Mutating a nanobody against a Fusobacterium EIIA protein

A histidine sits in a loop of the ascorbate-specific PTS system EIIA component from Fusobacterium, the target of this design. It shares its patch of surface with aromatic side chains, a greasy stretch of helix and several charged residues. The binder is a 114-residue nanobody, whose three binding loops are called CDR1, CDR2 and CDR3. Every structure and binding outcome here comes from a computed prediction, with nothing measured.

Target sequence: MLKNAVKGRVNIVENVNDWKEAITLAAKPLVEDGSVENSYIDAMIANVNKFGTYIVIAPKVAMPHSRPEDGVNKNCVSLLKVNEGVLFEGEEEKVYVFFVLGAVNSDSHIETLMELMELIEDEEKIDEIIEAGNVQEIMDLI

Starting nanobody: QVQLVESGGGLVQAGGSLRLSCAASGSGTIFFQSGWYRQAPGKQRELVAAITKSGNIRYADSVKGRFTLSRDNAKNTVYLQMNSLKPEDTAVYYCNVFGAGTYWGQGTQVTVSS

Folding the sequences together gives this model.
Amino acid sequence: MLKNAVKGRVNIVENVNDWKEAITLAAKPLVEDGSVENSYIDAMIANVNKFGTYIVIAPKVAMPHSRPEDGVNKNCVSLLKVNEGVLFEGEEEKVYVFFVLGAVNSDSHIETLMELMELIEDEEKIDEIIEAGNVQEIMDLI
Amino acid sequence: QVQLVESGGGLVQAGGSLRLSCAASGSGTIFFQSGWYRQAPGKQRELVAAITKSGNIRYADSVKGRFTLSRDNAKNTVYLQMNSLKPEDTAVYYCNVFGAGTYWGQGTQVTVSS
Repeated sequence: MLKNAVKGRVNIVENVNDWKEAITLAAKPLVEDGSVENSYIDAMIANVNKFGTYIVIAPKVAMPHSRPEDGVNKNCVSLLKVNEGVLFEGEEEKVYVFFVLGAVNSDSHIETLMELMELIEDEEKIDEIIEAGNVQEIMDLI
Repeated sequence: QVQLVESGGGLVQAGGSLRLSCAASGSGTIFFQSGWYRQAPGKQRELVAAITKSGNIRYADSVKGRFTLSRDNAKNTVYLQMNSLKPEDTAVYYCNVFGAGTYWGQGTQVTVSS
């Protein structure tokens, strides 16, 4: 269940310096609870530098992730909302919602991922998350 | 592990057409998104077109109306029909699939001459 998977791992910040900080802050709860190692953050940032902005998977939404061997200990997902948005290099539109995803192998937590994609494709729901004033309002929308 | 095989690239005159295909094989991993990115020399890799599991399709503004992405789920294959090609479409085109992990093809060169 997506709601249970993100519980305690949803945060809101007003702004960040750049997309690297957004990824770092989004992953921070997962490092703190042992779901991922700090090396996973490094790997996600390296992926964007190497492969570009493929993590921007819908308007206003990014899903940073890397491979299990880069430091995933448990299946996990977090949500960071950046109220002022983040502009990636070469992109015309800001990203406001960051879902960090960790999977222990390529076949794990498919049901949670399907729920996440349904949420991400729901533009109205994403807009409601962007407008939310606090974490509890975000949790009520999931 | 997922393996991606790209085909269909080549040299074409401006105004011409090419059809790229990307066949996925290997594991039974469900993909959220499949699509095409491209990278010209000295530039960052950029989205061309992507299709989600639910069937929603995104196109880069620069290709909208000229390129069509389609999918054959029975063959685990996505296709990119590229019409009205321009010299600025010249790049290496990479297939990408995205699920619990992400996988990239080795790339296929598309060159559009004036």

Residues are numbered sequentially along each chain, without an antibody scheme. In the starting model, CDR3 lies against that histidine, target His65, and nearby Met63. CDR1 covers the target helix bearing Ile110, Leu113, Met114 and Met117, CDR2 reaches target Ile57 and Glu121, and the framework rests on target Phe51 and Tyr54. Each mutant is made from, and compared with, the best design so far, called the template. All mutations are in the nanobody.

Briefly, what does R58L do to binding? Result: it is predicted to impair it.

Arg58 in CDR2 lies against target Ile57 and hydrogen bonds to its backbone. Leucine is shorter and its side chain cannot donate that bond, which may be why the mutant has no convincing placement on the target. The template keeps Arg58.

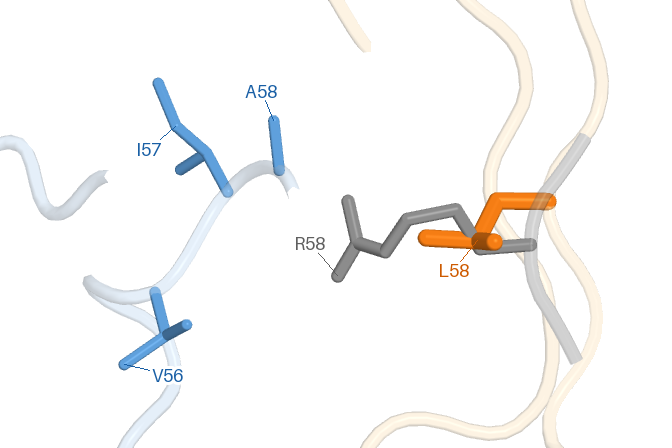
R58L beside target Val56, Ile57 and Ala58, with the old side chain in gray, the new one in orange and target residues in blue. Dashes in these pictures mark polar contacts in a single prediction; the text counts only contacts that most of the models share.

What's the binding outcome of F32S, G99R and A100L? Result: a large predicted reduction.

Phe32 in CDR1 covers target Leu113, Met114 and Met117. In CDR3, Gly99 grazes target Leu101 and Leu113, and Ala100 rests on target Ser106. Serine would leave the greasy helix uncovered, while arginine would bring a charge near it. The model cannot place this mutant reliably, so the cause stays open and the template stands.

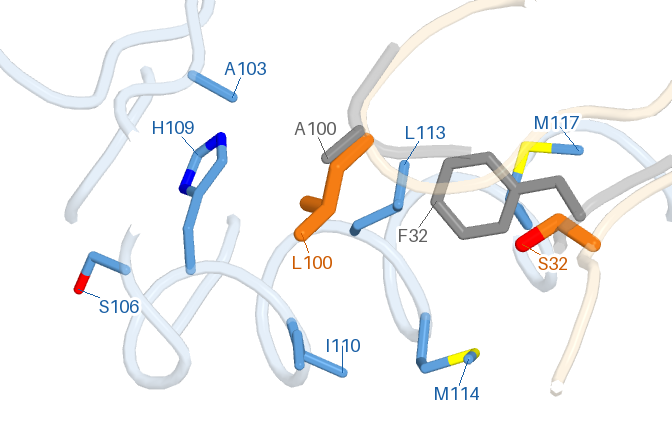
A100L and F32S with target Ser106, Leu113, Met114 and Met117.

Would S27G, F32Y and R58A be a step backward for this binder? Result: yes, modelled binding worsens greatly.

Ser27 in CDR1 has no consistent partner to lose. However, tyrosine at 32 brings a hydroxyl to the hydrophobic helix, and alanine at 58 cannot bond to target Ile57. Either could explain why no dependable complex emerges. None of the three is kept.

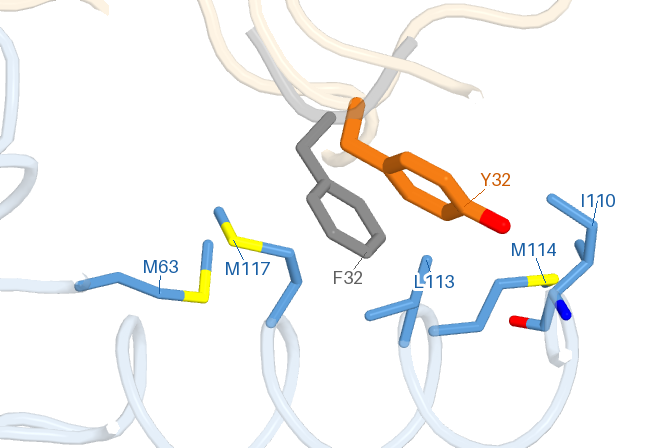
F32Y, laid onto the template's pose, with target Leu113, Met114 and Met117.

In which direction do I30V, Q33I and S54K push binding? Result: steeply downward, in the prediction.

In CDR1, Ile30 sits on target Ile110 and Gln33 brushes target Ile57, while Ser54 in CDR2 just reaches target Glu121. A lysine near that glutamate looks attractive on paper, yet the mutant's position becomes uncertain. The contacts do not explain so large a loss. The template is unchanged.

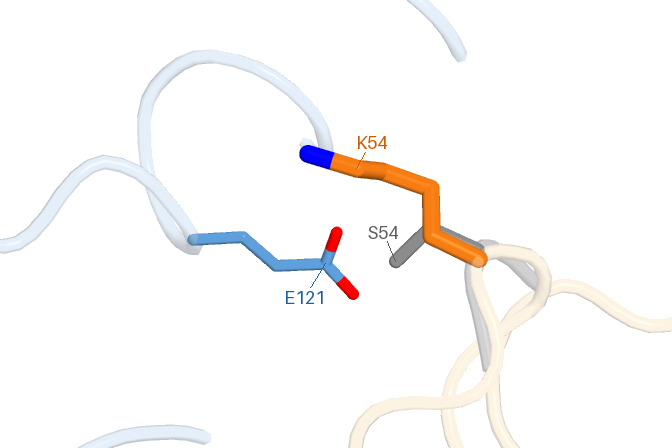
S54K, laid onto the template's pose, with target Glu121.

Does the mutant with T29K, F32W and T102Y lose affinity for the target? Result: yes, much of the predicted affinity is lost.

Thr29 in CDR1 meets target Ser106, Phe32 lies on the helix, and Thr102 in CDR3 fits against target Tyr54 and His65. All three replacements are larger, so crowding is plausible, although there is no trustworthy structure to confirm it. The mutations are dropped.

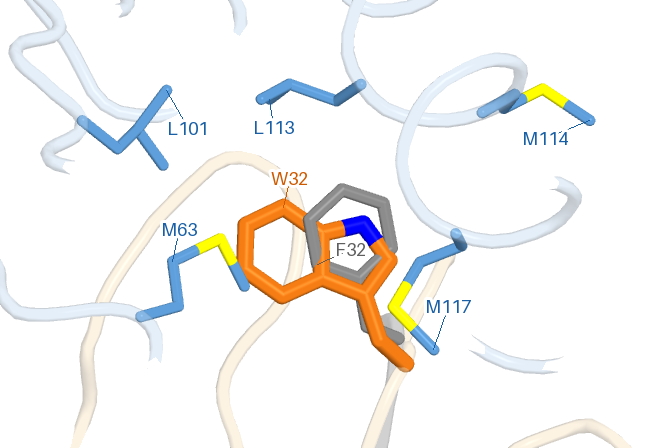
F32W among target Met63, Leu101, Leu113, Met114 and Met117.

In short, how do I30L, F98P and T102E affect binding? Result: they impair it in the model.

Leu30 loses the contact Ile30 has with target Ile110. In CDR3, Phe98 covers target Met63 and His65, whereas proline only skims the histidine. Glu102 keeps target Tyr54 but trades His65 for Phe51 and a backbone hydrogen bond with Arg67. Elsewhere, binder Ser27 gains a bond to target Asp107 and binder Arg58 loses its bond to Ile57, suggesting that the whole nanobody shifts. The template stays.

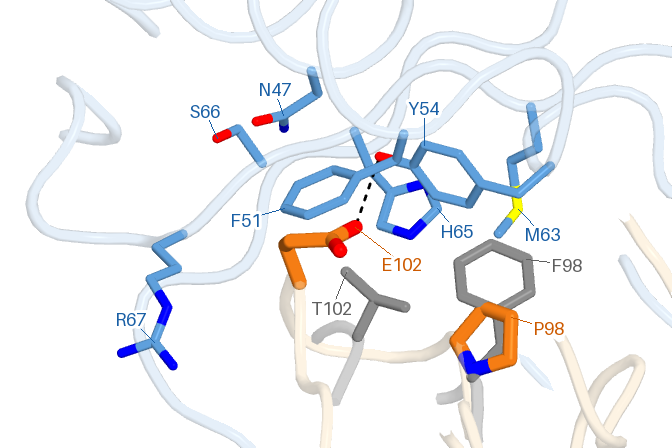
T102E and F98P with target Phe51, Tyr54, Met63, His65 and Arg67.

What's the binding outcome of T52K? Result: no meaningful shift is predicted.

Thr52 in CDR2 touches target Glu121 and hydrogen bonds to it. Lysine still lies against the glutamate, but bonds to the backbone of target Ile57 instead. One bond appears to substitute for the other, with no evident reward for the opposite charges. Thr52 remains.

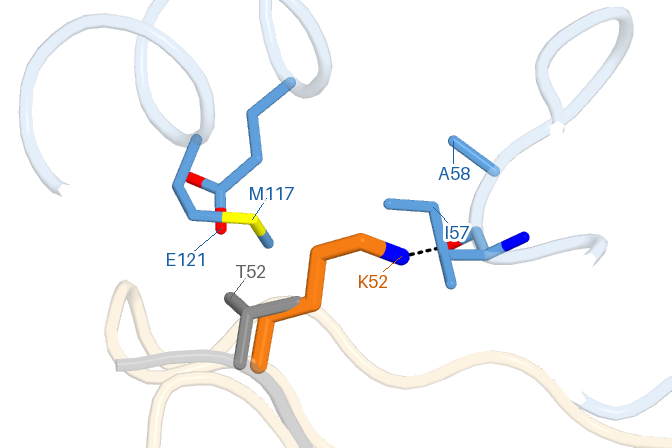
T52K with target Ile57, Ala58, Met117 and Glu121.

Would S27F, S54R and T102N be a step backward? Result: yes, computed binding worsens.

Of the original residues, only Thr102 is firmly engaged, against target Tyr54 and His65. Asparagine lacks threonine's methyl group and may fit those rings less well, but the added bulk at 27 and 54 could also matter. The mutant has no clear bound arrangement and is set aside.

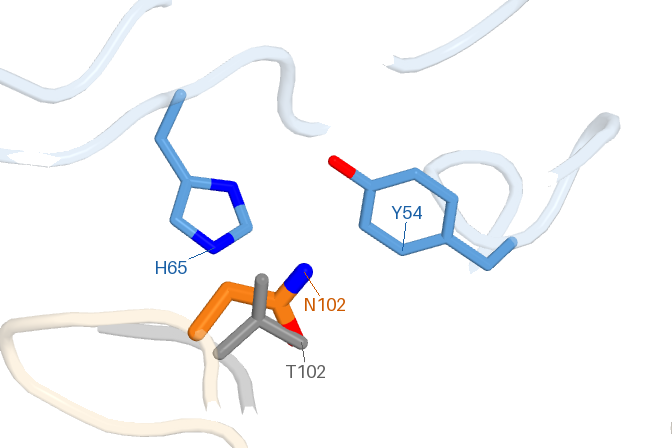
T102N with target Tyr54 and His65.

In which direction do F31I, F32L and F98L push binding? Result: upward, in the prediction.

Position 31 in CDR1 has no regular target contact before or after. Leu32 keeps target Leu113 while giving up Met114 and Met117, and Leu98 keeps target Met63 while giving up His65. These shrinking contacts do not explain the gain. Leucine may preserve hydrophobic character while letting the loops settle more easily, but no single mutation can take the credit. All three enter the template.

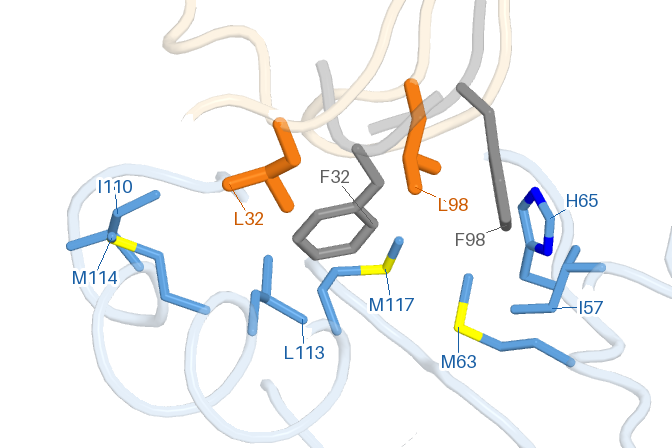
F32L and F98L with target Met63, His65, Leu113, Met114 and Met117.

Does the mutant with T52K, R58F and T102Q lose affinity? Result: yes, predicted affinity falls sharply.

The template's Thr52 touches target Glu121, its Arg58 bonds to the backbone of target Ile57, and its Thr102 meets target Tyr54 and His65. The mutant cannot be positioned with confidence. Since T52K alone is neutral on the earlier template, suspicion falls on phenylalanine, whose ring cannot make the backbone bond, and on the longer glutamine. Nothing carries forward.

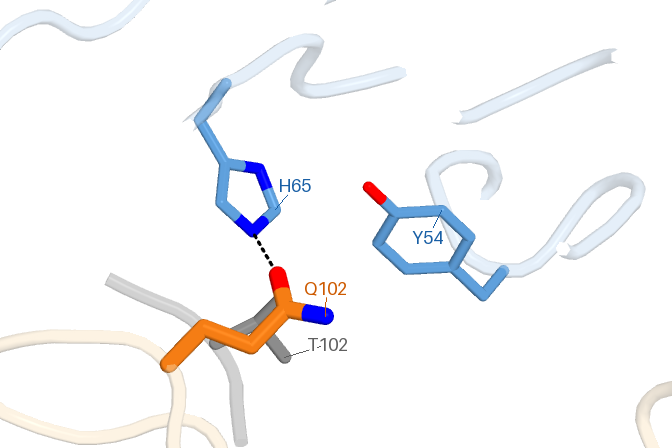
T102Q with target Tyr54 and His65.

Briefly, what do T29S, I30V and G99L do to binding? Result: they are predicted to improve it.

Thr29 only brushes target Ser106 in this template, whereas Ser29 hydrogen bonds to target Asp107. Val30 stays on target Ile110 but lets go of Asp107, and Leu99 lightly reaches target Ser106 and Leu113 where glycine has no lasting contact. Binder Leu32 also picks up target Met114 and binder Thr102 bonds to His65, while binder Ala100 leaves target Asn105.

The gain may come from these small adjustments together. I30V also appears in an earlier losing mutant, a reminder that a combination says little about each member. These three mutations join the template.

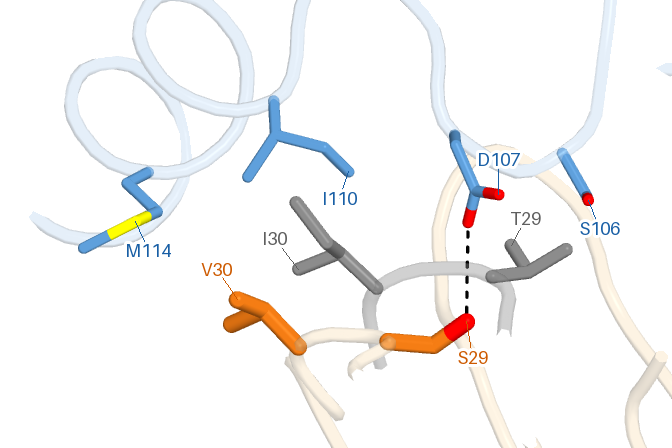
I30V and T29S with target Ser106, Asp107, Ile110 and Met114.

What's the binding outcome of G101Q? Result: a large predicted improvement.

Gly101 in CDR3 makes only glancing contact with target His65. Glutamine extends to lie against target Arg67, and in the framework Gln44 gains a hydrogen bond to the backbone of target Glu89. A long, polar, uncharged side chain plausibly suits the arginine because it adds contact without repulsion. Here the credit belongs to one mutation, and the template takes it.

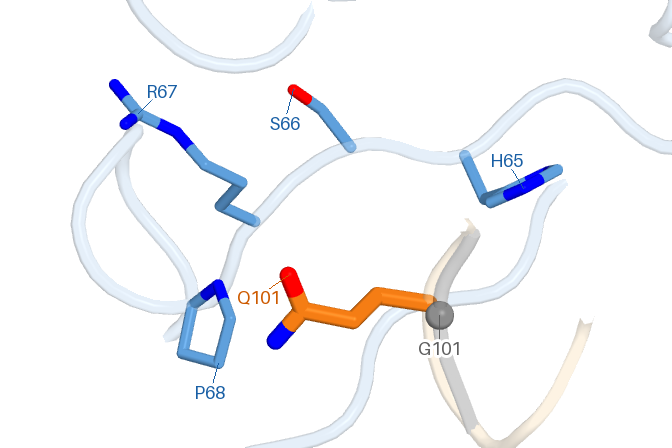
G101Q with target His65, Ser66, Arg67 and Pro68.

Would S29D be a step backward for this binder? Result: no, the prediction is more like standing still.

Ser29 hydrogen bonds to target Asp107, and aspartate replaces that bond with neighbouring negative charges. The contacts alone would suggest a penalty, so perhaps this loop contact is flexible or screened by water. The template keeps serine.

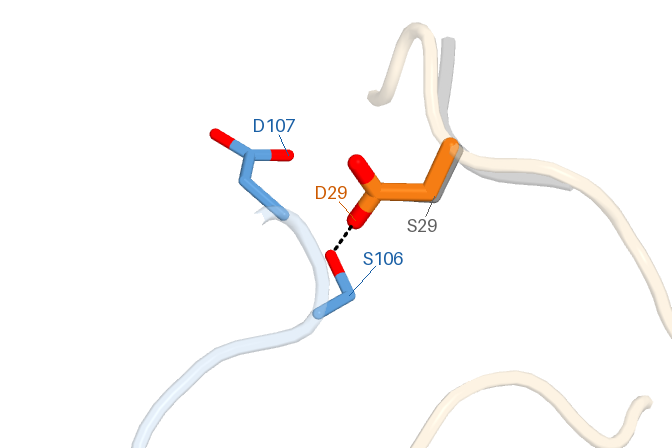
S29D with target Ser106 and Asp107.

In which direction do S29V, L32E and S54E push binding? Result: far downward, according to the model.

Valine cannot make Ser29's bond to target Asp107, though S29D suggests that bond is dispensable. The glutamates are likelier culprits. Binder Leu32 now covers target Leu113, Met114 and Met117, a poor home for a charge, and binder Ser54 now bonds to target Glu121, which would repel another acid. No reliable complex is found, and the template holds.

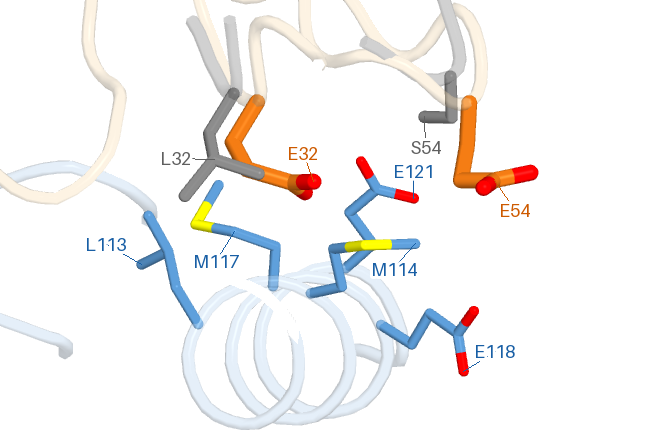
L32E and S54E with target Leu113, Met114, Met117, Glu118 and Glu121.

Does the mutant with S54N, R58T and L98V lose affinity? Result: yes, it is expected to lose a great deal.

Asn54 only skims target Glu118 and Glu121, without serine's hydrogen bond. Thr58 loses arginine's hold on target Ile57. Leu98 rests on both Met63 and His65 of the target in this template, but valine scarcely reaches the methionine. The shorter side chains at 58 and 98 probably fall short, though all three positions loosen at once. The mutant is discarded.

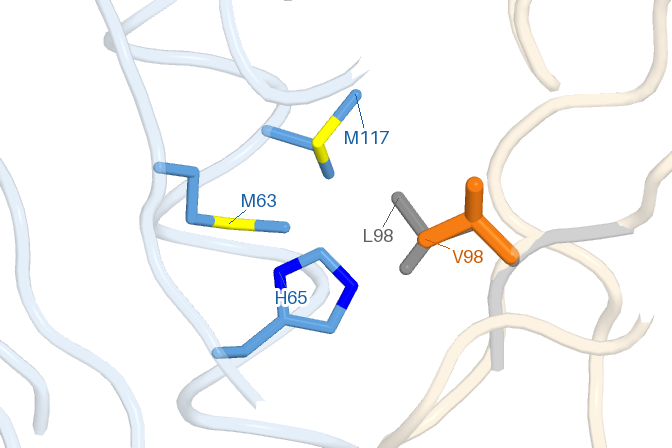
L98V with target Met63, His65 and Met117.

In short, how do T52N, R58K and T102V affect binding? Result: they severely impair it in the model.

Asn52 preserves the bond to target Glu121. Lys58 keeps the positive charge but loses target Ile57, merely grazing Val56. Val102 still fits against target Tyr54 and His65, but has no hydroxyl to bond to the histidine. Binder Gln44's bond to target Glu89 disappears too. These conservative-looking swaps may fail through their lost hydrogen bonds, and none is adopted.

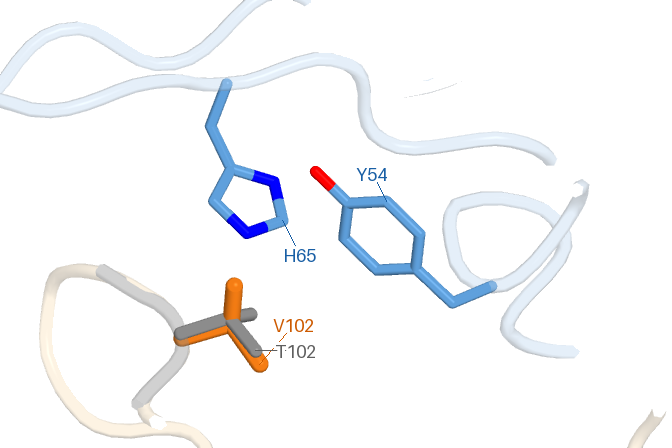
T102V with target Tyr54 and His65.

The best design overall carries T29S, I30V, F31I, F32L, F98L, G99L and G101Q. Its predicted binding is far better than that of the starting nanobody, and its interface is modelled with confidence.

Final sequence: QVQLVESGGGLVQAGGSLRLSCAASGSGSVILQSGWYRQAPGKQRELVAAITKSGNIRYADSVKGRFTLSRDNAKNTVYLQMNSLKPEDTAVYYCNVLLAQTYWGQGTQVTVSS

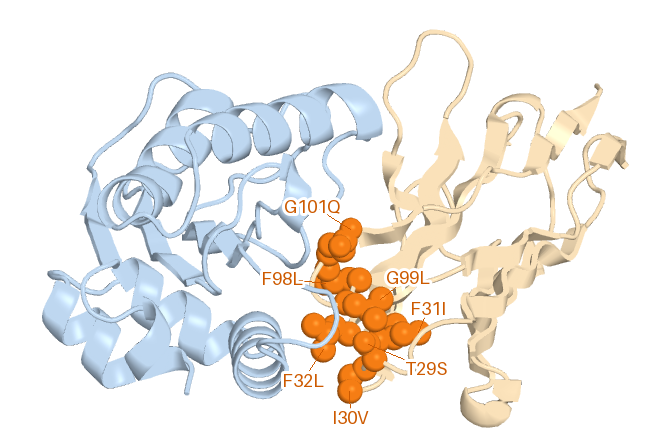
The whole final complex, with the target in pale blue, the binder in pale orange and side chains that differ from the start as orange spheres.

So what does this target want from a binder? Around its His65, the predictions favor a CDR3 with leucine at 98 against target Met63, glutamine at 101 along target Arg67, and threonine at 102 touching target Tyr54 and bonding to the histidine. Gln101 has the cleanest support, since it is tested alone. Framework Tyr37, Arg45 and Trp104 cover target Phe51 and Tyr54, although no mutation tests them.

In CDR2, the predictions favor arginine at 58, reaching the backbone of target Ile57, and serine at 54 beside target Glu121. In CDR1, they favor leucine at 32 on the hydrophobic helix. Positions 29 and 52 make hydrogen bonds but each tolerates a charged replacement.

The predictions disfavor every mutant that replaces Arg58, Ser54 or Thr102, along with those carrying a polar or larger aromatic residue at 32, or proline or valine at 98. Apart from R58L, those warnings come from combined mutations, so they are leads for individual positions and need separate tests.